A glutamate on one of the target's helices had a small crowd around it: the starting nanobody approached its negative charge with arginines, a tyrosine and a leucine. The target was a protein kinase domain-containing protein from Nonomuraea, possibly just one domain of it. All the structures and binding effects described here came from a predictive model, and none was tested in a lab.

The target sequence: QPGSLNLHLQQRAGAGVSLAWSLQVLDQVLAGLQAAALSDIIHLDIKPQNIVLDGPANIRIIDWGMSQLHQAGKSVSTVSPGGTKWFASPEQLGATDAAPSGLSDLYGVGALAYWLLTGQAPLRREIETTIGTDAGADLLQVRHLMQAGTRPERADHLTPNVPEHLGRLIDQWLNYTPTNRIPHGMNPTAALSWARTALS

The starting nanobody: EVQLVESGGGLVQPGGSLRLSCTTSTSNFSLYRMGWYRQAPGKQRELVASIITPRYINYADSMKGRFTISRDNARNTVFLEMNNLTTEDTAVYYCNARYKFGVDDSPDYWGQGTQVTVSS

Structure prediction before any mutation:
Amino acid sequence: QPGSLNLHLQQRAGAGVSLAWSLQVLDQVLAGLQAAALSDIIHLDIKPQNIVLDGPANIRIIDWGMSQLHQAGKSVSTVSPGGTKWFASPEQLGATDAAPSGLSDLYGVGALAYWLLTGQAPLRREIETTIGTDAGADLLQVRHLMQAGTRPERADHLTPNVPEHLGRLIDQWLNYTPTNRIPHGMNPTAALSWARTALS
Amino acid sequence: EVQLVESGGGLVQPGGSLRLSCTTSTSNFSLYRMGWYRQAPGKQRELVASIITPRYINYADSMKGRFTISRDNARNTVFLEMNNLTTEDTAVYYCNARYKFGVDDSPDYWGQGTQVTVSS
Repeated sequence: QPGSLNLHLQQRAGAGVSLAWSLQVLDQVLAGLQAAALSDIIHLDIKPQNIVLDGPANIRIIDWGMSQLHQAGKSVSTVSPGGTKWFASPEQLGATDAAPSGLSDLYGVGALAYWLLTGQAPLRREIETTIGTDAGADLLQVRHLMQAGTRPERADHLTPNVPEHLGRLIDQWLNYTPTNRIPHGMNPTAALSWARTALS
Repeated sequence: EVQLVESGGGLVQPGGSLRLSCTTSTSNFSLYRMGWYRQAPGKQRELVASIITPRYINYADSMKGRFTISRDNARNTVFLEMNNLTTEDTAVYYCNARYKFGVDDSPDYWGQGTQVTVSS
């Protein structure tokens, strides 16, 4: 997709990926998801290829195809072959019995944040350590890694300019269990509003 | 296009050491995740080590801590220090570059490989 976040960073050779810019991108993604949630719409396919830069300060979220299938009540895989397994939540990969929800979108934002701040999606490092390459990893291997309790290394441990509290926040959003992605006892409908506040 | 040139391979006795080097042609070397992979006859290519920064290094579980990856961004070079080599380390060693922020469909760049042979 022209203008997508992954292509933008490739064209700039990574120049200008600062913490401040990354937080602006993430806030705008959360804002877009929050607006959709007002109409009970969840995206279910948050990844760099679906974030388009529309001018220097603006982003758009594209490719709502998984949302349309979910609203129609169809039982669908929310993970495309080849590209989306690294940003999909455990419940989207079938690792748990939980149904995809708005908390699945929060996991996707966590994975996007991890990618922006470290340069790699979560669990890519860990799967390469285990099977010797990530080129042959399939959905079942990623699902198995999640089910075995493997956690991505904290972003703040890998990247010196990431504050500890942000690393902990991203780790929380990447929790295996959806309800643990938000503060204990919080209504899930408040998740995106809370996430925007926590990010700032 | 990133061009990669490996060097430092050769014949060595068991217990010996080798240092592999890989020099790249890119002007933005620090933006690449660099790696060493190896392929023994009849086997699949496997990760040996990769590096983004000194704090972001990955070693395959099977390497037993005998290998050390490092990089010199000023000279566009990545290194693999290999110690206490055994005959099971005999393989062609490939340098790999992958752009940071790559997604699954982003290309890997590969060198032509350098042969390491460990035999008495």

Numbering runs sequentially along each chain, with no antibody scheme. That glutamate was the target's E128. Nearby, the binder's CDR2 lay against target residues T118, R125 and L158, while CDR3 reached toward L9 and W115. A script chose replacements in the binder, and each mutant was compared with the template, the best design up to that point.

The first mutant, Y56P in CDR2, came out behind in the prediction. The tyrosine had rested against the target's T118, R125 and L158 and hydrogen-bonded to Q120, whereas proline only grazed L158. Its short ring, with no polar tip, probably could not reach across this patch.

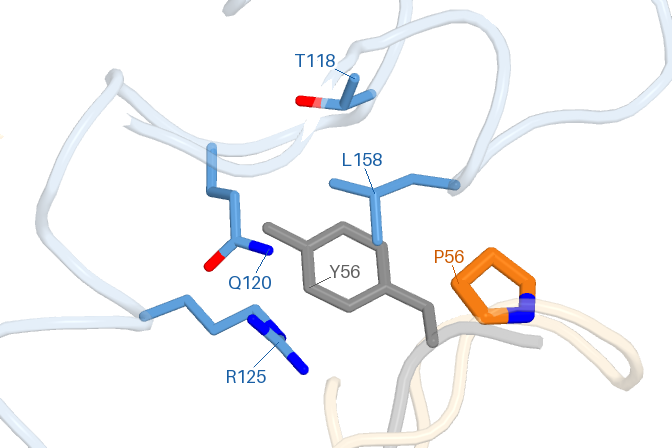
Y56P beside target residues T118, Q120, R125 and L158, with the old side chain in gray, the new one in orange and the target in blue. In every panel, a dashed line is a polar contact in that particular model; only those that persist from model to model count as bonds in the text.

Combining S50F, R55K and Y59W in CDR2 was predicted to diminish binding sharply. The model could no longer place the nanobody with confidence. S50 and Y59 had only skimmed the target's E128 and T129, and R55 had leaned on P160. Larger aromatic groups may have crowded the interface, but no single replacement could be blamed.

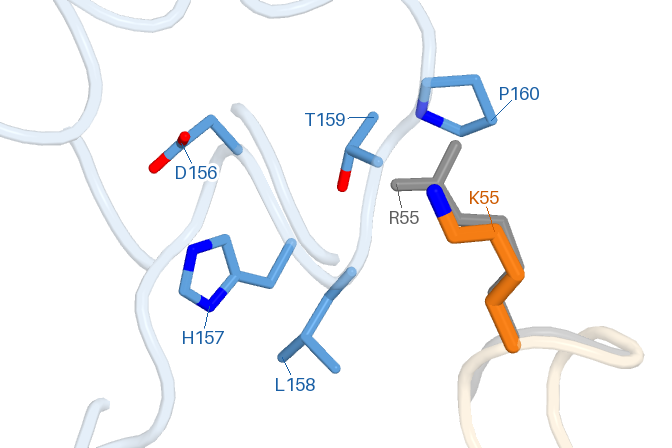
R55K and the target's stretch from D156 to P160.

R33P, in CDR1, underperformed badly in silico. The arginine had formed a salt bridge with the target's E128, and without it no reliable complex emerged. Proline removes the charge and also constrains the backbone, so either effect could have been responsible.

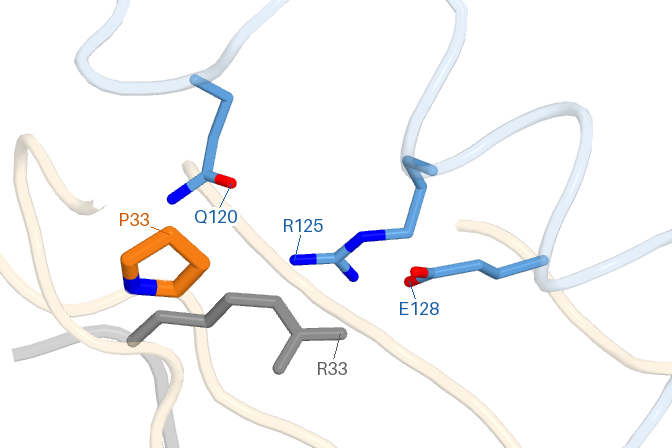
R33P near target residues Q120, R125 and E128.

A mutant carrying Y56F, Y99G and K100R came out behind in the prediction. Phenylalanine kept the tyrosine's packing but lacked the hydroxyl to bond with the target's Q120. In CDR3, glycine gave up Y99's hold on the target's L9 and Q10, while R100 gained a hydrogen bond to the T118 backbone. The losses plausibly outweighed the gains, though their separate shares were unclear.

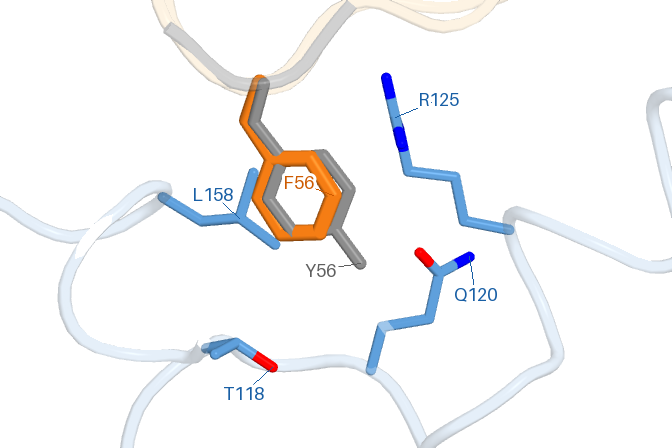
Y56F with the target's T118, Q120, R125 and L158.

Together, R98Y, F101I and D104N were predicted to diminish binding severely. No dependable binding arrangement remained. In the template, R98 had paired with the target's acidic E128 and D134, F101 had nestled among L9, V17, W115, L116 and G119, and D104 had hydrogen-bonded to W86. The mutant thus altered charge pairing, hydrophobic packing and a polar contact in CDR3 all at once.

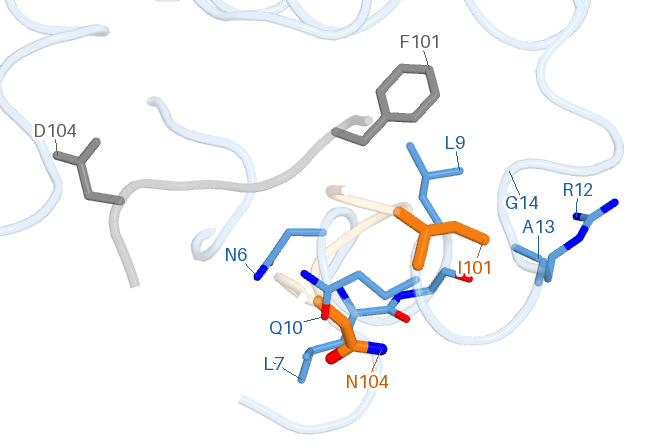
F101I and D104N laid onto the earlier design's pose, near target residues including N6, L9, Q10 and A13.

On its own, F101K came out far behind in the prediction. The model found no convincing way to dock it. The target's leucines, valine and tryptophan had offered phenylalanine a greasy pocket, where a charged lysine would probably lose its surrounding water and get little in return.

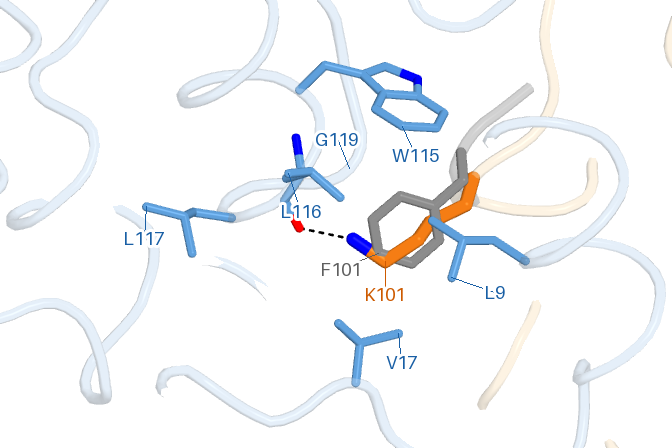
F101K among target residues including L9, V17, W115 and L116.

V103Y, two positions along CDR3, also underperformed heavily in silico. Valine had fitted against the target's N6, P48 and Q49, but with tyrosine the nanobody's placement became uncertain. The likeliest reading was that this recess had no room for a long aromatic side chain.

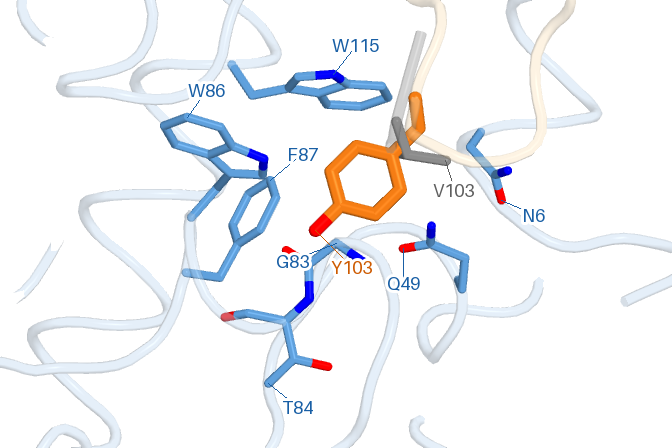
V103Y with target residues including N6, Q49, W86, F87 and W115.

G102M was predicted to boost binding. Glycine had only brushed the target's W115 and R124, whereas M102 hydrogen-bonded to R124 through its own backbone. Next door, V103 gained packing against the target's F87, although CDR1's N28 slipped away from A13. Since the new bond did not involve the methionine side chain, the benefit may have come from a shift in the loop. This mutant became the template.

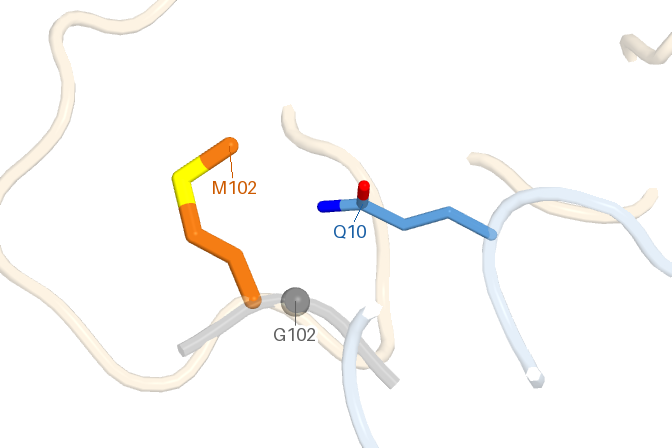
G102M beside the target's Q10.

Tried alone on that template, K100R came out behind in the prediction. Both side chains made only glancing contact near the target's G119, which explained little. Elsewhere, however, the binder's S50 and N58 lost hydrogen bonds to E128, and F101 lost its backbone bond to W115. The bulkier arginine may have nudged the interface out of alignment.

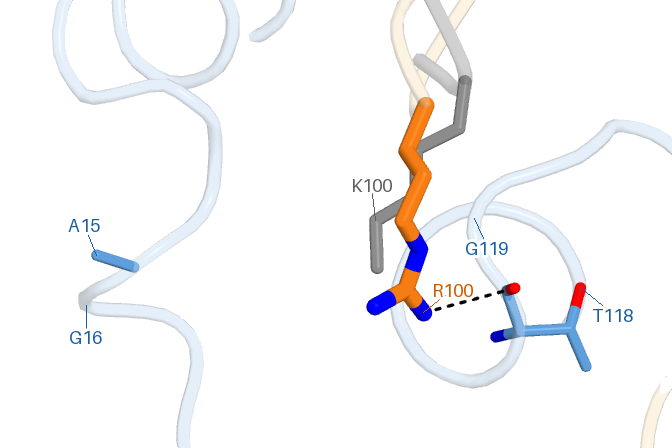
K100R near target residues A15, G16, T118 and G119.

The trio R55S, Y99I and D108P outperformed the template in silico. Serine traded arginine's hydrogen bonds to the target backbone at D156 and H157 for one at L158, still touching P160. Isoleucine gave up tyrosine's hydrogen bonds but stayed against the target's Q10. Proline settled against D134, where the binder's aspartate had made no lasting contact, and removing a negative charge near that acid may have helped. The credit could not be divided, and all three were carried forward.

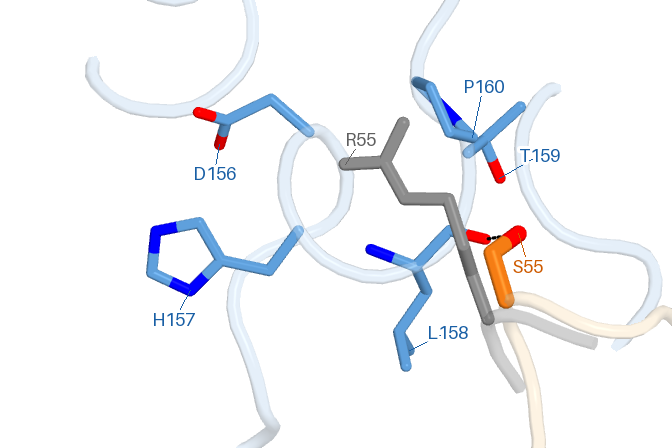
R55S alongside target residues D156, H157, L158, T159 and P160.

S55T, Y56R and I99V together came out far behind in the prediction. Threonine lost serine's hydrogen bond to the target's L158, while valine still touched Q10. Arginine bonded to the T118 backbone but abandoned tyrosine's contacts with Q120, R125 and L158. A positive charge close to the target's R125 may have been unwelcome, though this mutant did not test that separately.

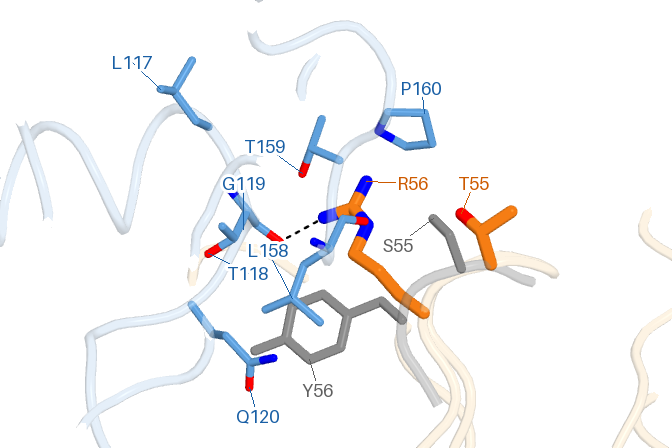
Y56R and S55T with target residues including T118, Q120, L158 and P160.

Another combination, Y56N, F101V and P108R, was predicted to diminish binding greatly. Asparagine hydrogen-bonded to the target's R125 but let go of T118 and Q120, and R108 formed a salt bridge with D134. Valine kept touching L9 and W115 while losing phenylalanine's contacts with L116 and G119. An underfilled pocket was a plausible cause, and the new salt bridge did not rescue the combination.

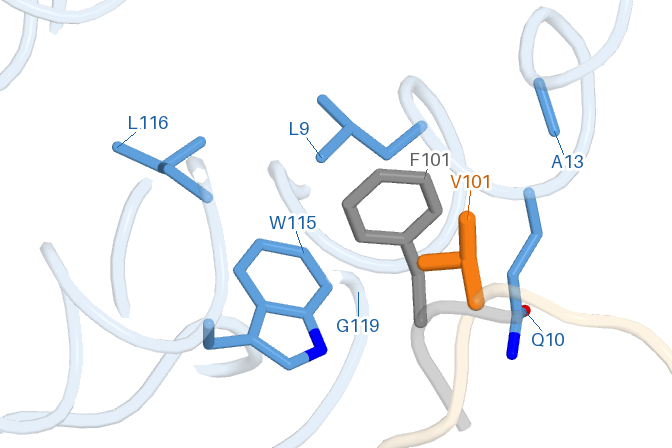
F101V among the target's L9, Q10, A13, W115, L116 and G119.

Y56Q came out ahead in the prediction. Glutamine gave up tyrosine's contacts with the target's Q120 and R125, kept touching L158 and hydrogen-bonded to the T118 backbone. Elsewhere, the binder's Y37 lost its bond to E128 and P108 left D134, so the contacts did not fully explain the gain. Perhaps a neutral polar group with enough reach suited this spot, which would also fit the results with proline, phenylalanine, arginine and the shorter asparagine, though only proline had been tried alone. Q56 joined the template.

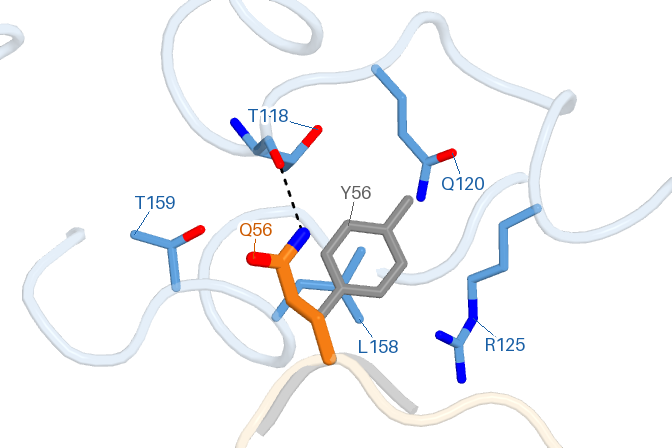
Y56Q with target residues T118, Q120, R125, L158 and T159.

The reversal M102G left predicted binding about the same. Methionine's backbone bond to the target's R124 gave way to one from glycine to W115, while F101 lost its own bond to W115. In this later template the methionine appeared dispensable, consistent with a position that worked through its backbone. With no gain from the change, M102 stayed.

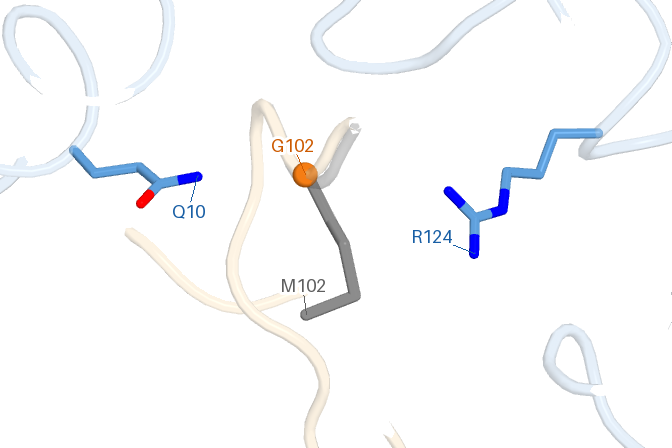
M102G near the target's Q10 and R124.

V103I performed on a par with the template in silico. Isoleucine touched the same target residues as valine: N6, P48, Q49, F87 and W115. The recess apparently accepted one extra carbon, although it had not accommodated tyrosine. Valine was retained.

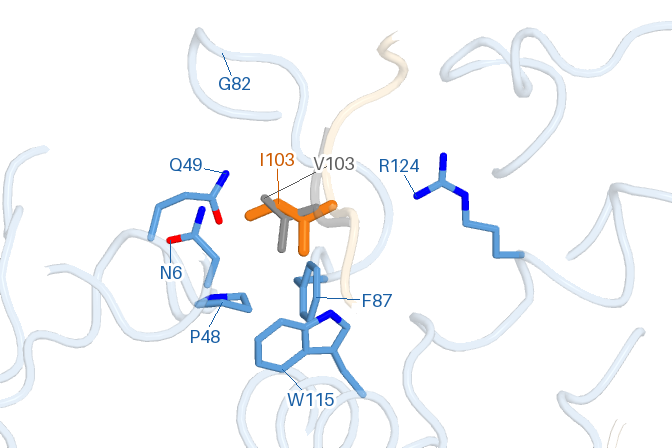
V103I among target residues including N6, P48, Q49, F87 and W115.

A mutant with N28M, R98E and M102Y came out behind in the prediction. R98 had sat close to the target's similarly charged R124, and glutamate turned that encounter into a salt bridge. But Y102 lost the backbone bond to R124, as did the binder's D104, and F101 lost its bond to W115. M28 made only faint contacts. Disturbing CDR3 may have cost more than the charge pairing returned.

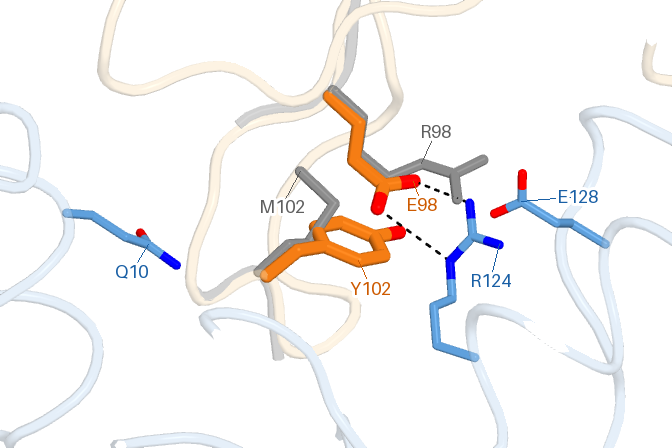
M102Y and R98E with target residues Q10, R124 and E128.

The best design overall was therefore the Y56Q mutant, which also carried R55S, Y99I, G102M and D108P. It came out far ahead of the starting nanobody in the prediction, with a confidently modelled interface.

Its sequence: EVQLVESGGGLVQPGGSLRLSCTTSTSNFSLYRMGWYRQAPGKQRELVASIITPSQINYADSMKGRFTISRDNARNTVFLEMNNLTTEDTAVYYCNARIKFMVDDSPPYWGQGTQVTVSS

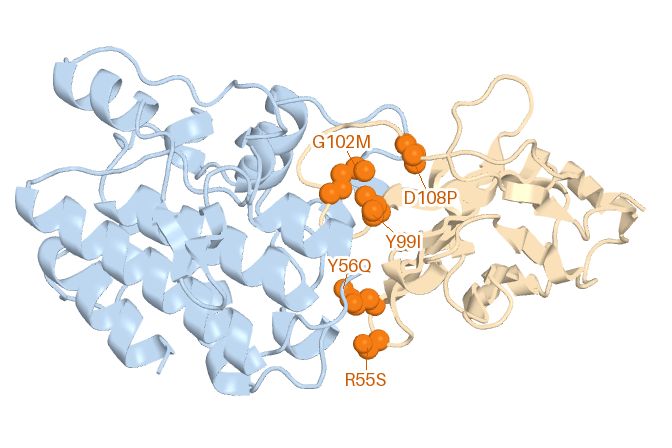
The whole final complex, with the target in pale blue, the binder in pale orange and the side chains that differ from the start as orange spheres.

For this target, the predictions favored a CDR3 with two hydrophobic anchors: phenylalanine at 101 against the target's L9, W115 and L116, and a compact valine or isoleucine at 103 against P48 and F87. Between them, position 102 could be methionine or glycine. The favored design surrounded the target's E128 with a positive R33 and hydrogen bonds from S50 and N58, while its acidic D105 paired with the target's K85 and R124. In CDR2, the predictions preferred neutral polar side chains reaching the target backbone: glutamine at 56 and, as part of a combination, serine at 55.

They argued against lysine at 101, tyrosine at 103, arginine at 100 and proline at 33 or 56. They also gave no reason to chase a new salt bridge at the expense of CDR3's packing and backbone hydrogen bonds.